The starting design is a 118-residue nanobody (VHH) modelled against a DF family (seleno)protein from Actinomycetes.

Target: MLIQVVYFEGCPNWQITHRRLLTALEATGHAGVTVDLVAVGSPEAAAAAGFAGSPTVLVDGRDLFPDAAPVTELACRVYRSPQGLSGSPSPEVLVAALNDLPTAV

Starting design: QVQLVESGGGLVQPGGSLRLSCAASGFTFSDYYFNWYRQVPGQGLEWVTSIHTDGNTYYADSVKGRFTVSRDNPKSTVSLQMNSLKPEDTGVYYCMANSLTDLGEEHWGQGTQVTVSS

The predicted pose of the binder on its target:
């Protein structure tokens, strides 16, 4: 299982997302799964990396939250949570999404 | 109590200018990076600009060269100078603050309306 956080340096929400993701991975039985940080600096790099706004969380190259439209502009992403809109997935949303993944063999 | 208050919105003609202000209180201002978002009618929430703790600035392509974000740490304010305004800049502008030292803390203002219309 390959997990990536694709980000744009102008949107620092990826840092909090990365922390939440590491905690959620441990809580969902994915401890020891590595998370790659992928910076994008151009629309071309964003398109090649599967970017949908910063931060984007990919699991084996697929967006963990697939309702997002592809975004080639370097921009901050808005996430939906039970508490409203946010610049990062909530810990609860991350845990729920990771629990729907197959356990590593 | 953490509070962000936006001000400076209004009605302006195309090609005009506005300066938005975001007054911050209840936290150590210099530890926070700030974002401006706008709610565009029918399009949802759109990122506009960011200013980091080190003063570096970043802009959405649609506003580059027209908007300038700045921060005044002693006055605990963030400002957004908006020049050459277009009808598509119409929306509610929100200031948002975030910090790595306050894990998971996002603070949003209540917004200020900007209307660009003849």
């Amino acid at each position: 299982m390959l997990i990536q956080v694709v980000y744009f340096e102008g949107c620092p929400n990826w840092q909090i997302t990365h922390r939440r993701l590491l905690t959620a991975l441990e809580a969902t039985g994915h401890a020891g799964v590595t998370v790659d940080l992928v910076a994008v600096g151009s629309p071309e790099a964003a398109a090649a990396a599967g970017f949908a706004g910063s931060p984007t969380v990919l699991v084996d190259g697929r967006d963990l939250f697939p309702d997002a439209a592809p975004v080639t502009e370097l921009a901050c992403r808005v996430y939906r949570s039970p508490q409203g809109l946010s610049g990062s997935p909530s810990p609860e949303v991350l845990v729920a999404a990771l629990n729907d993944l197959p356990t590593a063999v | 109590q953490v509070q962000l208050v936006e001000s400076g919105g209004g009605l302006v003609q195309p090609g005009g200018s506005l300066r938005l202000s975001c007054a911050a209180s209840g936290f150590t201002f210099s530890d926070y990076y700030f974002n401006w978002y706008r709610q565009v009618p029918g399009q949802g929430l759109e990122w506009v600009t960011s200013i980091h703790t080190d003063g570096n600035t970043y802009y959405a392509d649609s506003v580059k060269g027209r908007f300038t974000v700045s921060r005044d740490n002693p006055k605990s304010t963030v400002s957004l100078q908006m020049n050459s305004l277009k009808p598509e800049d119409t929306g509610v502008y929100y200031c948002m603050a975030n910090s790595l030292t306050d894990l998971g803390e996002e603070h949003w203002g209540q917004g200020t309306q900007v209307t660009v219309s003849s």

Numbering is sequential along each chain, without an antibody scheme. The binder's CDR1 and CDR2 cover the target's Phe8 to Asn13, where a loop runs into a helix. CDR3 follows that helix to Arg20 and reaches the target's loop at Ser86 and Gly87. The binder's framework Tyr37, Leu45 and Trp47 pack on the target's Val78, Leu85 and Cys76, respectively. All structures and changes in binding described here are predictions, not measurements.

## Round 1

H52R, N98F and E106S replace three hydrogen bonders, whose target partners are the Gly10 backbone, Asn13, and Ser86 and Gly87, respectively. Predicted affinity falls sharply. No reliable binding arrangement emerges, so the cause cannot be traced to one substitution.

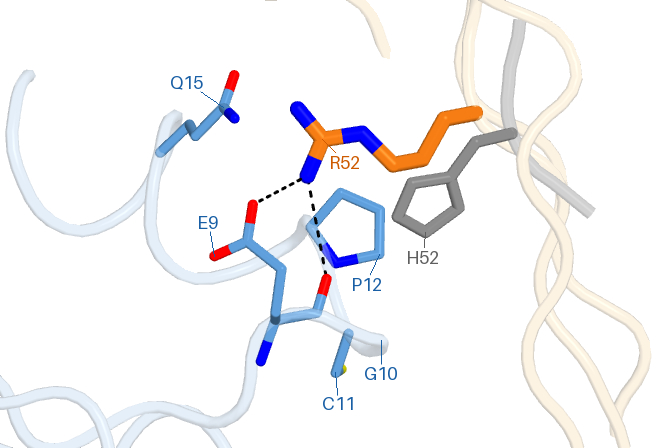
H52R by the target's Gly10 and Pro12, with the old side chain gray, the new one orange and target residues blue. Dashes in these pictures mark polar contacts in a single prediction; a bond that most other predictions lack is treated as absent in the text.

## Round 2

Y58K changes a ring lying on the target's Phe8 to Gly10, L100Q a leucine on its Gln15, and G104E a glycine whose backbone bonds to its Arg20. The result is a steep fall in predicted affinity. The binder's placement is uncertain, perhaps because two packing side chains turn polar together.

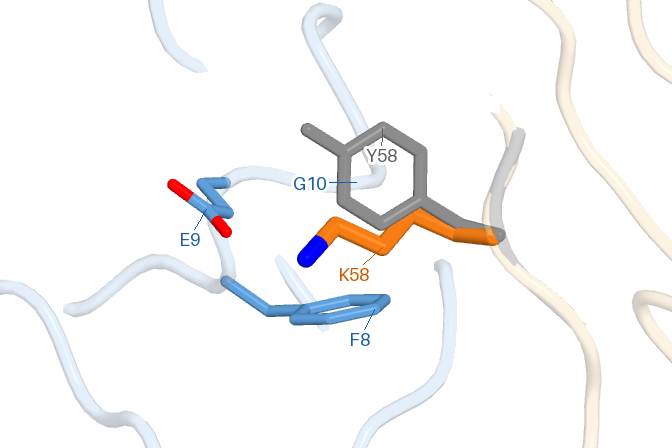
Y58K by the target's Phe8, Glu9 and Gly10, with the variant laid onto the earlier pose.

## Round 3

Y33K, S50T and G104D alter residues that hydrogen-bond to the target's Asn13, Gly10 and Arg20, respectively; Tyr33 also covers its Pro12. Predicted affinity again falls far. There is no dependable model to explain why, though lysine seems a poor partner for a nonpolar proline ring.

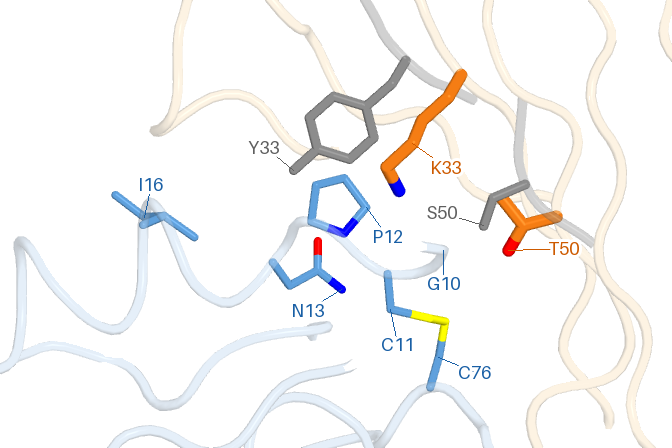
Y33K and S50T near the target's Gly10, Pro12 and Asn13.

## Round 4

Y33V alone shrinks the tyrosine touching the target's Pro12 and Asn13. Predicted affinity rises, making this the running best. Valine keeps the proline contact without the hydrogen bond, suggesting that nonpolar packing matters more here. The binder's Leu100 also shifts from the target's Gln15 to Pro12.

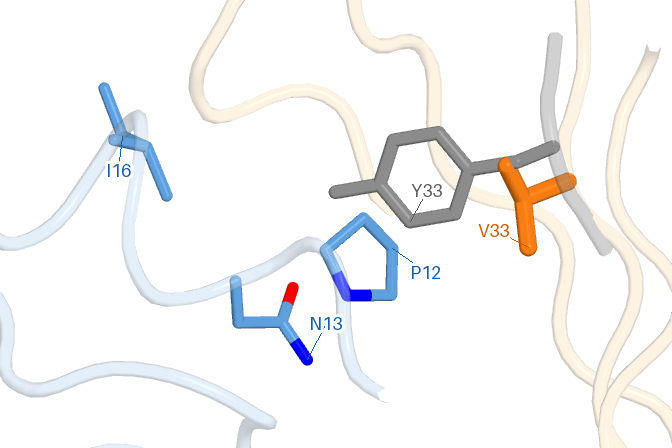
Y33V beside the target's Pro12, Asn13 and Ile16.

## Round 5

H52Y replaces the histidine on the target's Gly10 and Pro12, while L100T and L103Q replace leucines on its Pro12 and its Ile16 and Arg19, respectively. A large fall in predicted affinity follows. Tyr52 still packs, now bonding to the target's Cys11 backbone, but Thr100 and Gln103 only graze the helix. Lost hydrophobic cover may contribute.

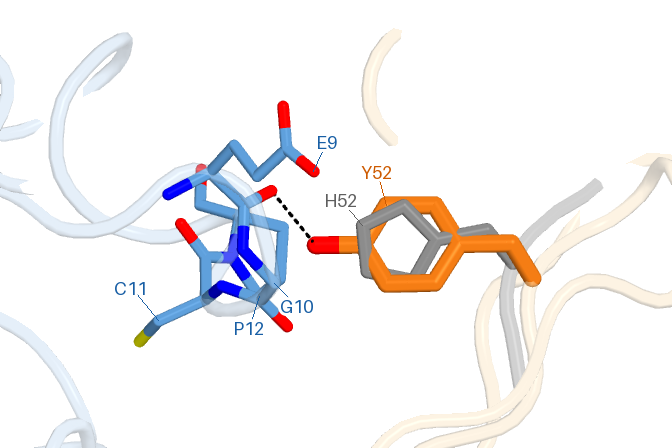
H52Y against the target's Glu9 to Pro12.

## Round 6

Y58W enlarges the ring on the target's Phe8 to Gly10. L103P and G104D change residues that pack on its Ile16 and Arg19 and skim its Ile16 and Arg20, respectively. Predicted affinity falls. Tryptophan keeps the same partners, proline keeps only Ile16, and aspartate forms no salt bridge with Arg20, so CDR3 may be the weak point.

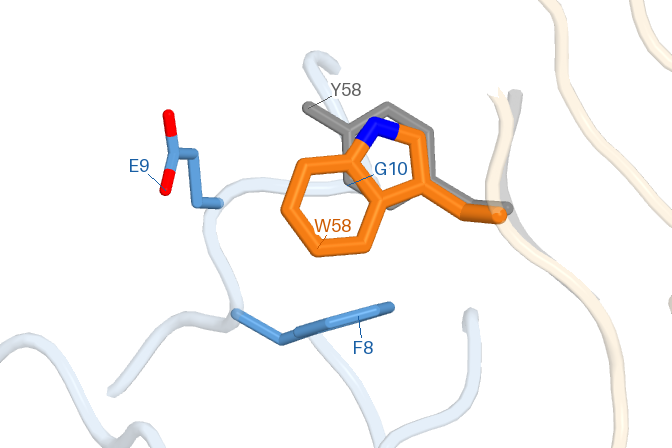
Y58W over the target's Phe8, Glu9 and Gly10.

## Round 7

V33E, N98S and L103Y change the residues meeting the target's Pro12, Asn13, and Ile16 and Arg19, respectively. The combination lowers predicted affinity. Glu33 still packs on Pro12, but Ser98 loses the hydrogen bond and Tyr103 holds only Arg19. A charge against proline probably makes up for neither loss.

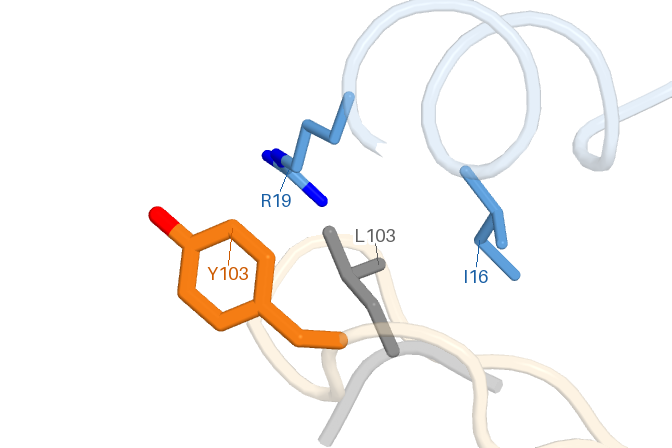
L103Y beside the target's Ile16 and Arg19.

## Round 8

H52W enlarges the residue on the target's Gly10 and Pro12, N98E replaces a partner of its Asn13, and L103T shortens the leucine on its Ile16 and Arg19. Here predicted affinity falls. Trp52 covers more of the loop and the binder's Tyr37 picks up Asn13. Those gains may be outweighed by charged Glu98 resting on Pro12 and Thr103 scarcely reaching Arg19.

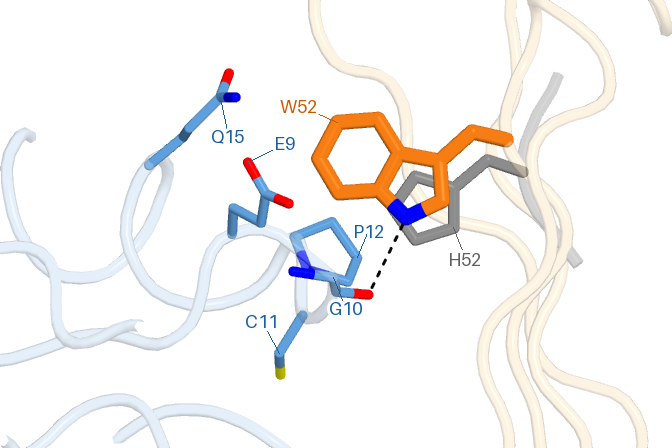
H52W along the target's Glu9 to Pro12.

## Round 9

E106T shortens the glutamate that hydrogen-bonds to the target's Ser86 and Gly87 backbone. Predicted affinity falls with this one substitution. Threonine bonds to the target's Leu85 backbone instead, while the binder's Leu45 and Asp61 lose their packing on Leu85 and bond to Glu73, respectively. Glutamate's reach likely helps seat the binder.

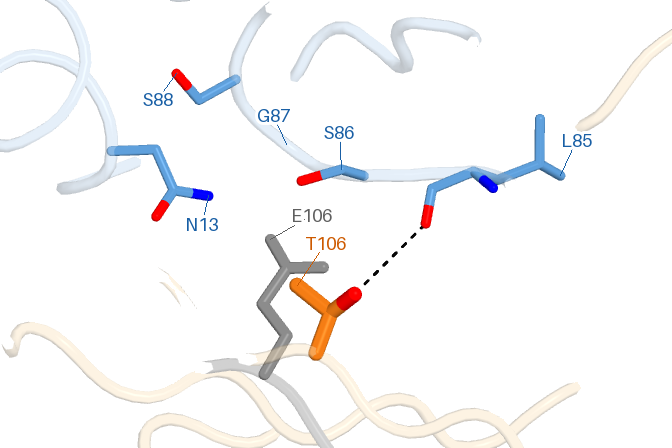
E106T at the target's Leu85 to Ser88.

## Round 10

S50I replaces a serine that now only brushes the target's Gly10 and Cys76. Predicted affinity is essentially unchanged, and the running best stays. Isoleucine packs on the target's Pro12 as the binder's Val33 leaves it, apparently trading one contact for another.

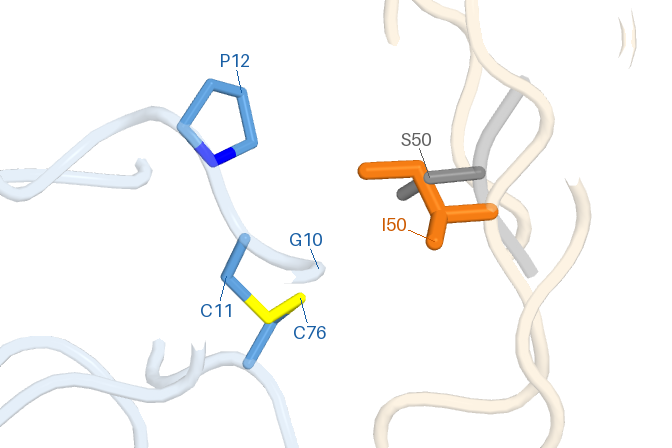
S50I near the target's Gly10, Pro12 and Cys76.

## Round 11

V33D and L100G replace two residues packed on the target's Pro12, and G104A adds a methyl near its Ile16 and Arg20. Together they bring predicted affinity down. All three new residues make only glancing contact, so uncovering the proline is the likely cost.

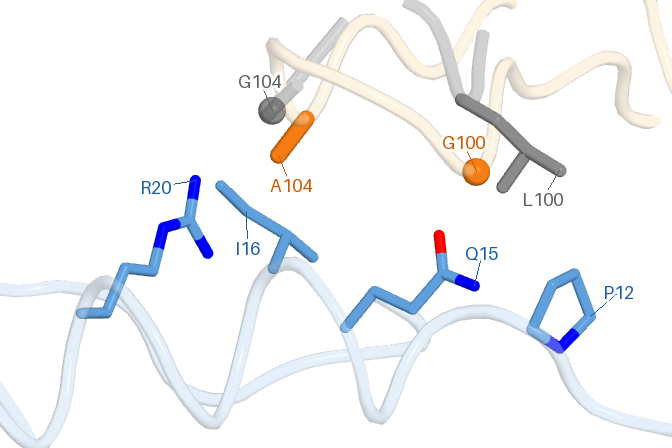
L100G and G104A near the target's Pro12, Gln15, Ile16 and Arg20.

## Round 12

Y58N removes the ring on the target's Phe8 to Gly10, while N98S and E106Y replace partners of its Asn13 and its Ser86 and Gly87, respectively. Predicted affinity falls heavily. The binder has no trustworthy placement, possibly because three separate footholds change at once.

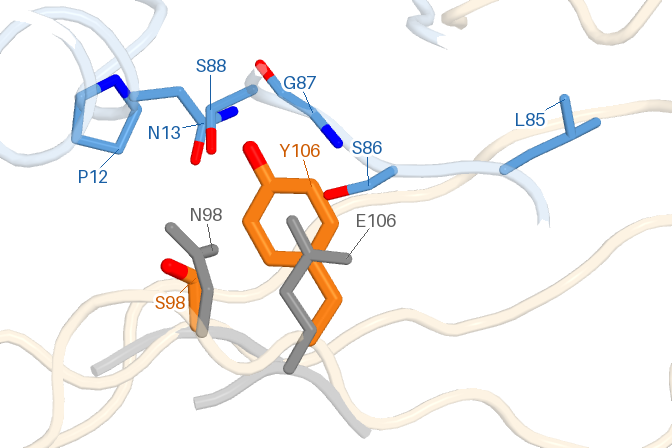
E106Y and N98S near the target's Ser86 and Asn13, with the variant laid onto the earlier pose.

## Round 13

V33Y restores tyrosine over the target's Pro12, N98F replaces the asparagine bonded to its Asn13, and G104S changes the glycine skimming its Ile16 and Arg20. Predicted affinity rises, and all three enter the running best. Tyr33 packs on Pro12, Ser104 hardly touches Arg20, and Phe98 spans Pro12, Asn13 and Ile16 as the binder's Asn35 and Tyr37 bond to Asn13. Covering this patch while keeping Asn13 bonded plausibly helps, although N98F was also part of the poorly scoring round 1 set.

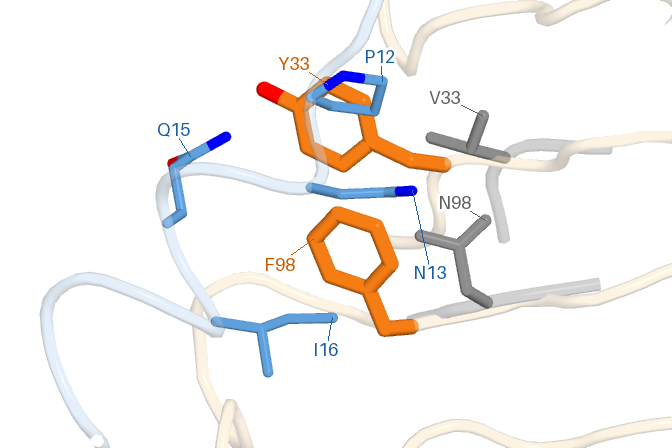
N98F and V33Y around the target's Pro12, Asn13 and Ile16.

## Round 14

F98E, L103D and E106R put charges on the target's Pro12 to Ile16 patch, beside its Ile16 and Arg19, and at its Ser86 and Gly87, replacing two hydrophobic residues and an acid. Predicted affinity falls a long way. Asp103 forms a salt bridge with the target's Arg20, but Arg106 brings a like charge close to it. Glu98 bonds to Asn13 and Ser86, while the binder's Asn35 and Tyr37 release Asn13. Repulsion and lost packing probably dominate.

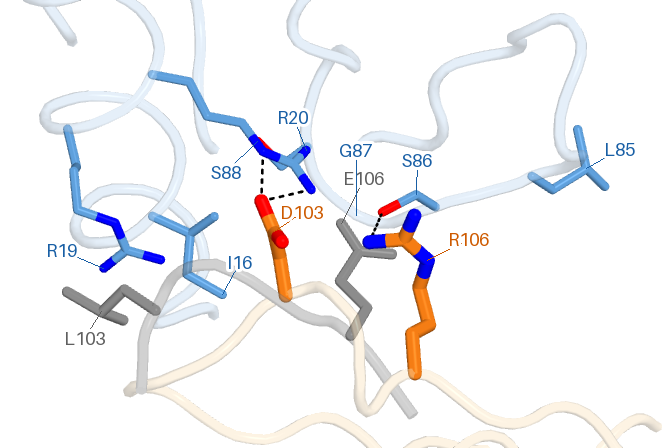
E106R and L103D near the target's Arg19, Arg20 and Ser86.

## Round 15

H52W, F98E and E106R change the residues holding the target's Gly10 and Pro12, its Pro12 to Ile16 patch, and its Ser86 and Gly87, respectively. The fall in predicted affinity is again large. No convincing complex is modelled, but the two substitutions shared with round 14 are suspects.

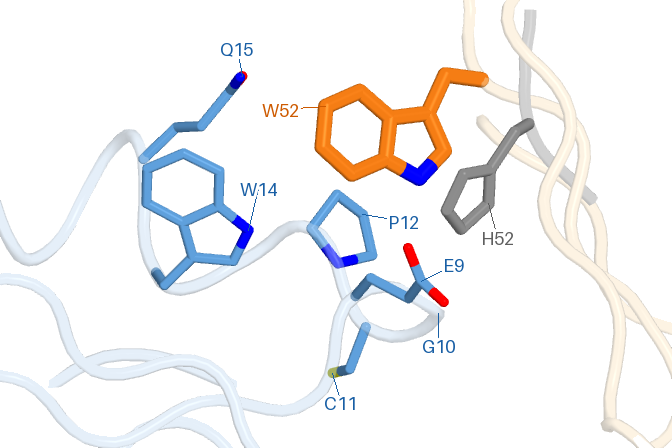
H52W near the target's Gly10, Pro12 and Trp14.

## Round 16

E106A trims the glutamate that packs on the target's Ser86 and Gly87 and bonds to the latter's backbone. On its own, it makes predicted affinity fall sharply. Alanine hardly reaches that loop, and the binder's Phe98 and Leu103 leave the target's Pro12 and Ile16, respectively. The glutamate seems to steady CDR3.

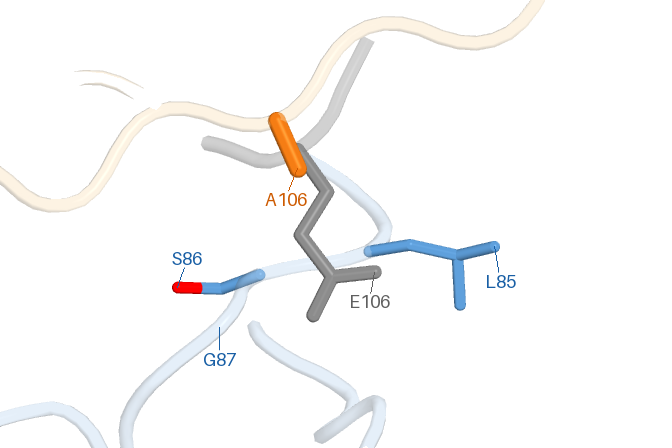
E106A by the target's Leu85 to Gly87, with the old binder laid onto the new pose.

## Round 17

Y33F removes the hydroxyl from the ring on the target's Pro12, L103G deletes the side chain on its Ile16 and Arg19, and S104T enlarges the serine grazing its Arg20. Predicted affinity rises, giving a new running best. Phe33 keeps the proline and Gly103 makes little contact. Thr104 packs on both arginines and bonds to Arg20 through backbone and side chain. Glycine may let the loop settle closer, but no substitution is tested separately.

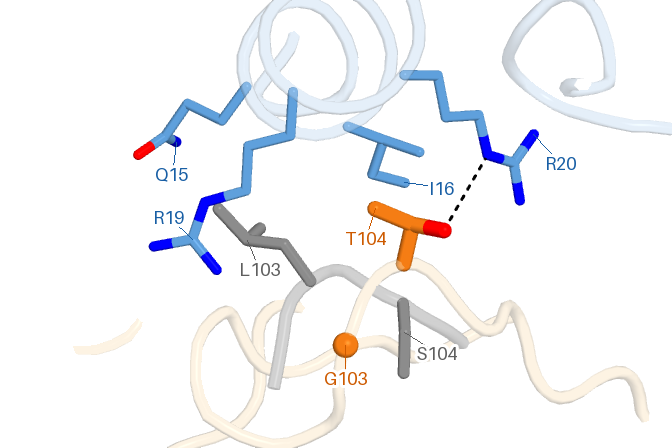
S104T and L103G beside the target's Ile16, Arg19 and Arg20.

## What the target wants

The round 17 design is the best overall, with a confidently modelled interface and far higher predicted affinity than the start. Its net substitutions are Y33F, N98F, L103G and G104T.

Final design: QVQLVESGGGLVQPGGSLRLSCAASGFTFSDYFFNWYRQVPGQGLEWVTSIHTDGNTYYADSVKGRFTVSRDNPKSTVSLQMNSLKPEDTGVYYCMAFSLTDGTEEHWGQGTQVTVSS

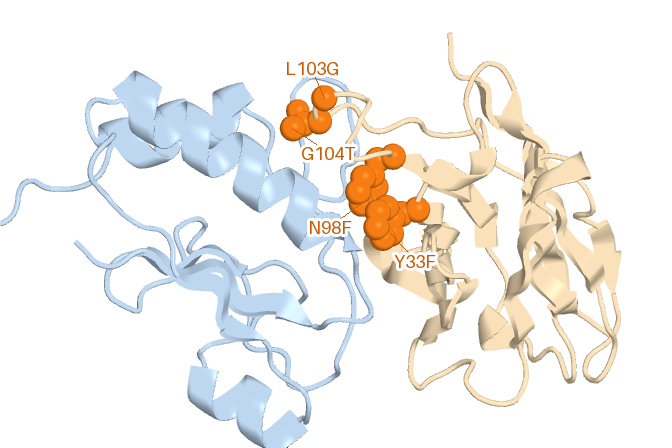
The final complex, with the target pale blue, the binder pale orange and changed side chains as orange spheres.

The predictions favor uncharged, hydrophobic cover on the target's Pro12 and Ile16, supplied by binder positions 33 and 98, with the binder's Asn35 and Tyr37 bonding to the target's Asn13. Along the helix they favor Leu100 and a small hydrogen bonder, Thr104 following Gly103, against the target's Arg19 and Arg20. The binder's Glu106 has the clearest support, since both single replacements lower predicted affinity. It ends up bonding to the target's Ser86 to Ser88 and forming a salt bridge with Arg20.

The binder's His52 and Tyr58 suit the target's Phe8 to Pro12 stretch, though they are only ever changed alongside other residues. Its framework Leu45, Trp47 and Trp108 add hydrophobic packing but are untested. The predictions argue against shortening Glu106 and, less directly, against charges at binder positions 33 and 98 or a positive side chain near the target's Arg20.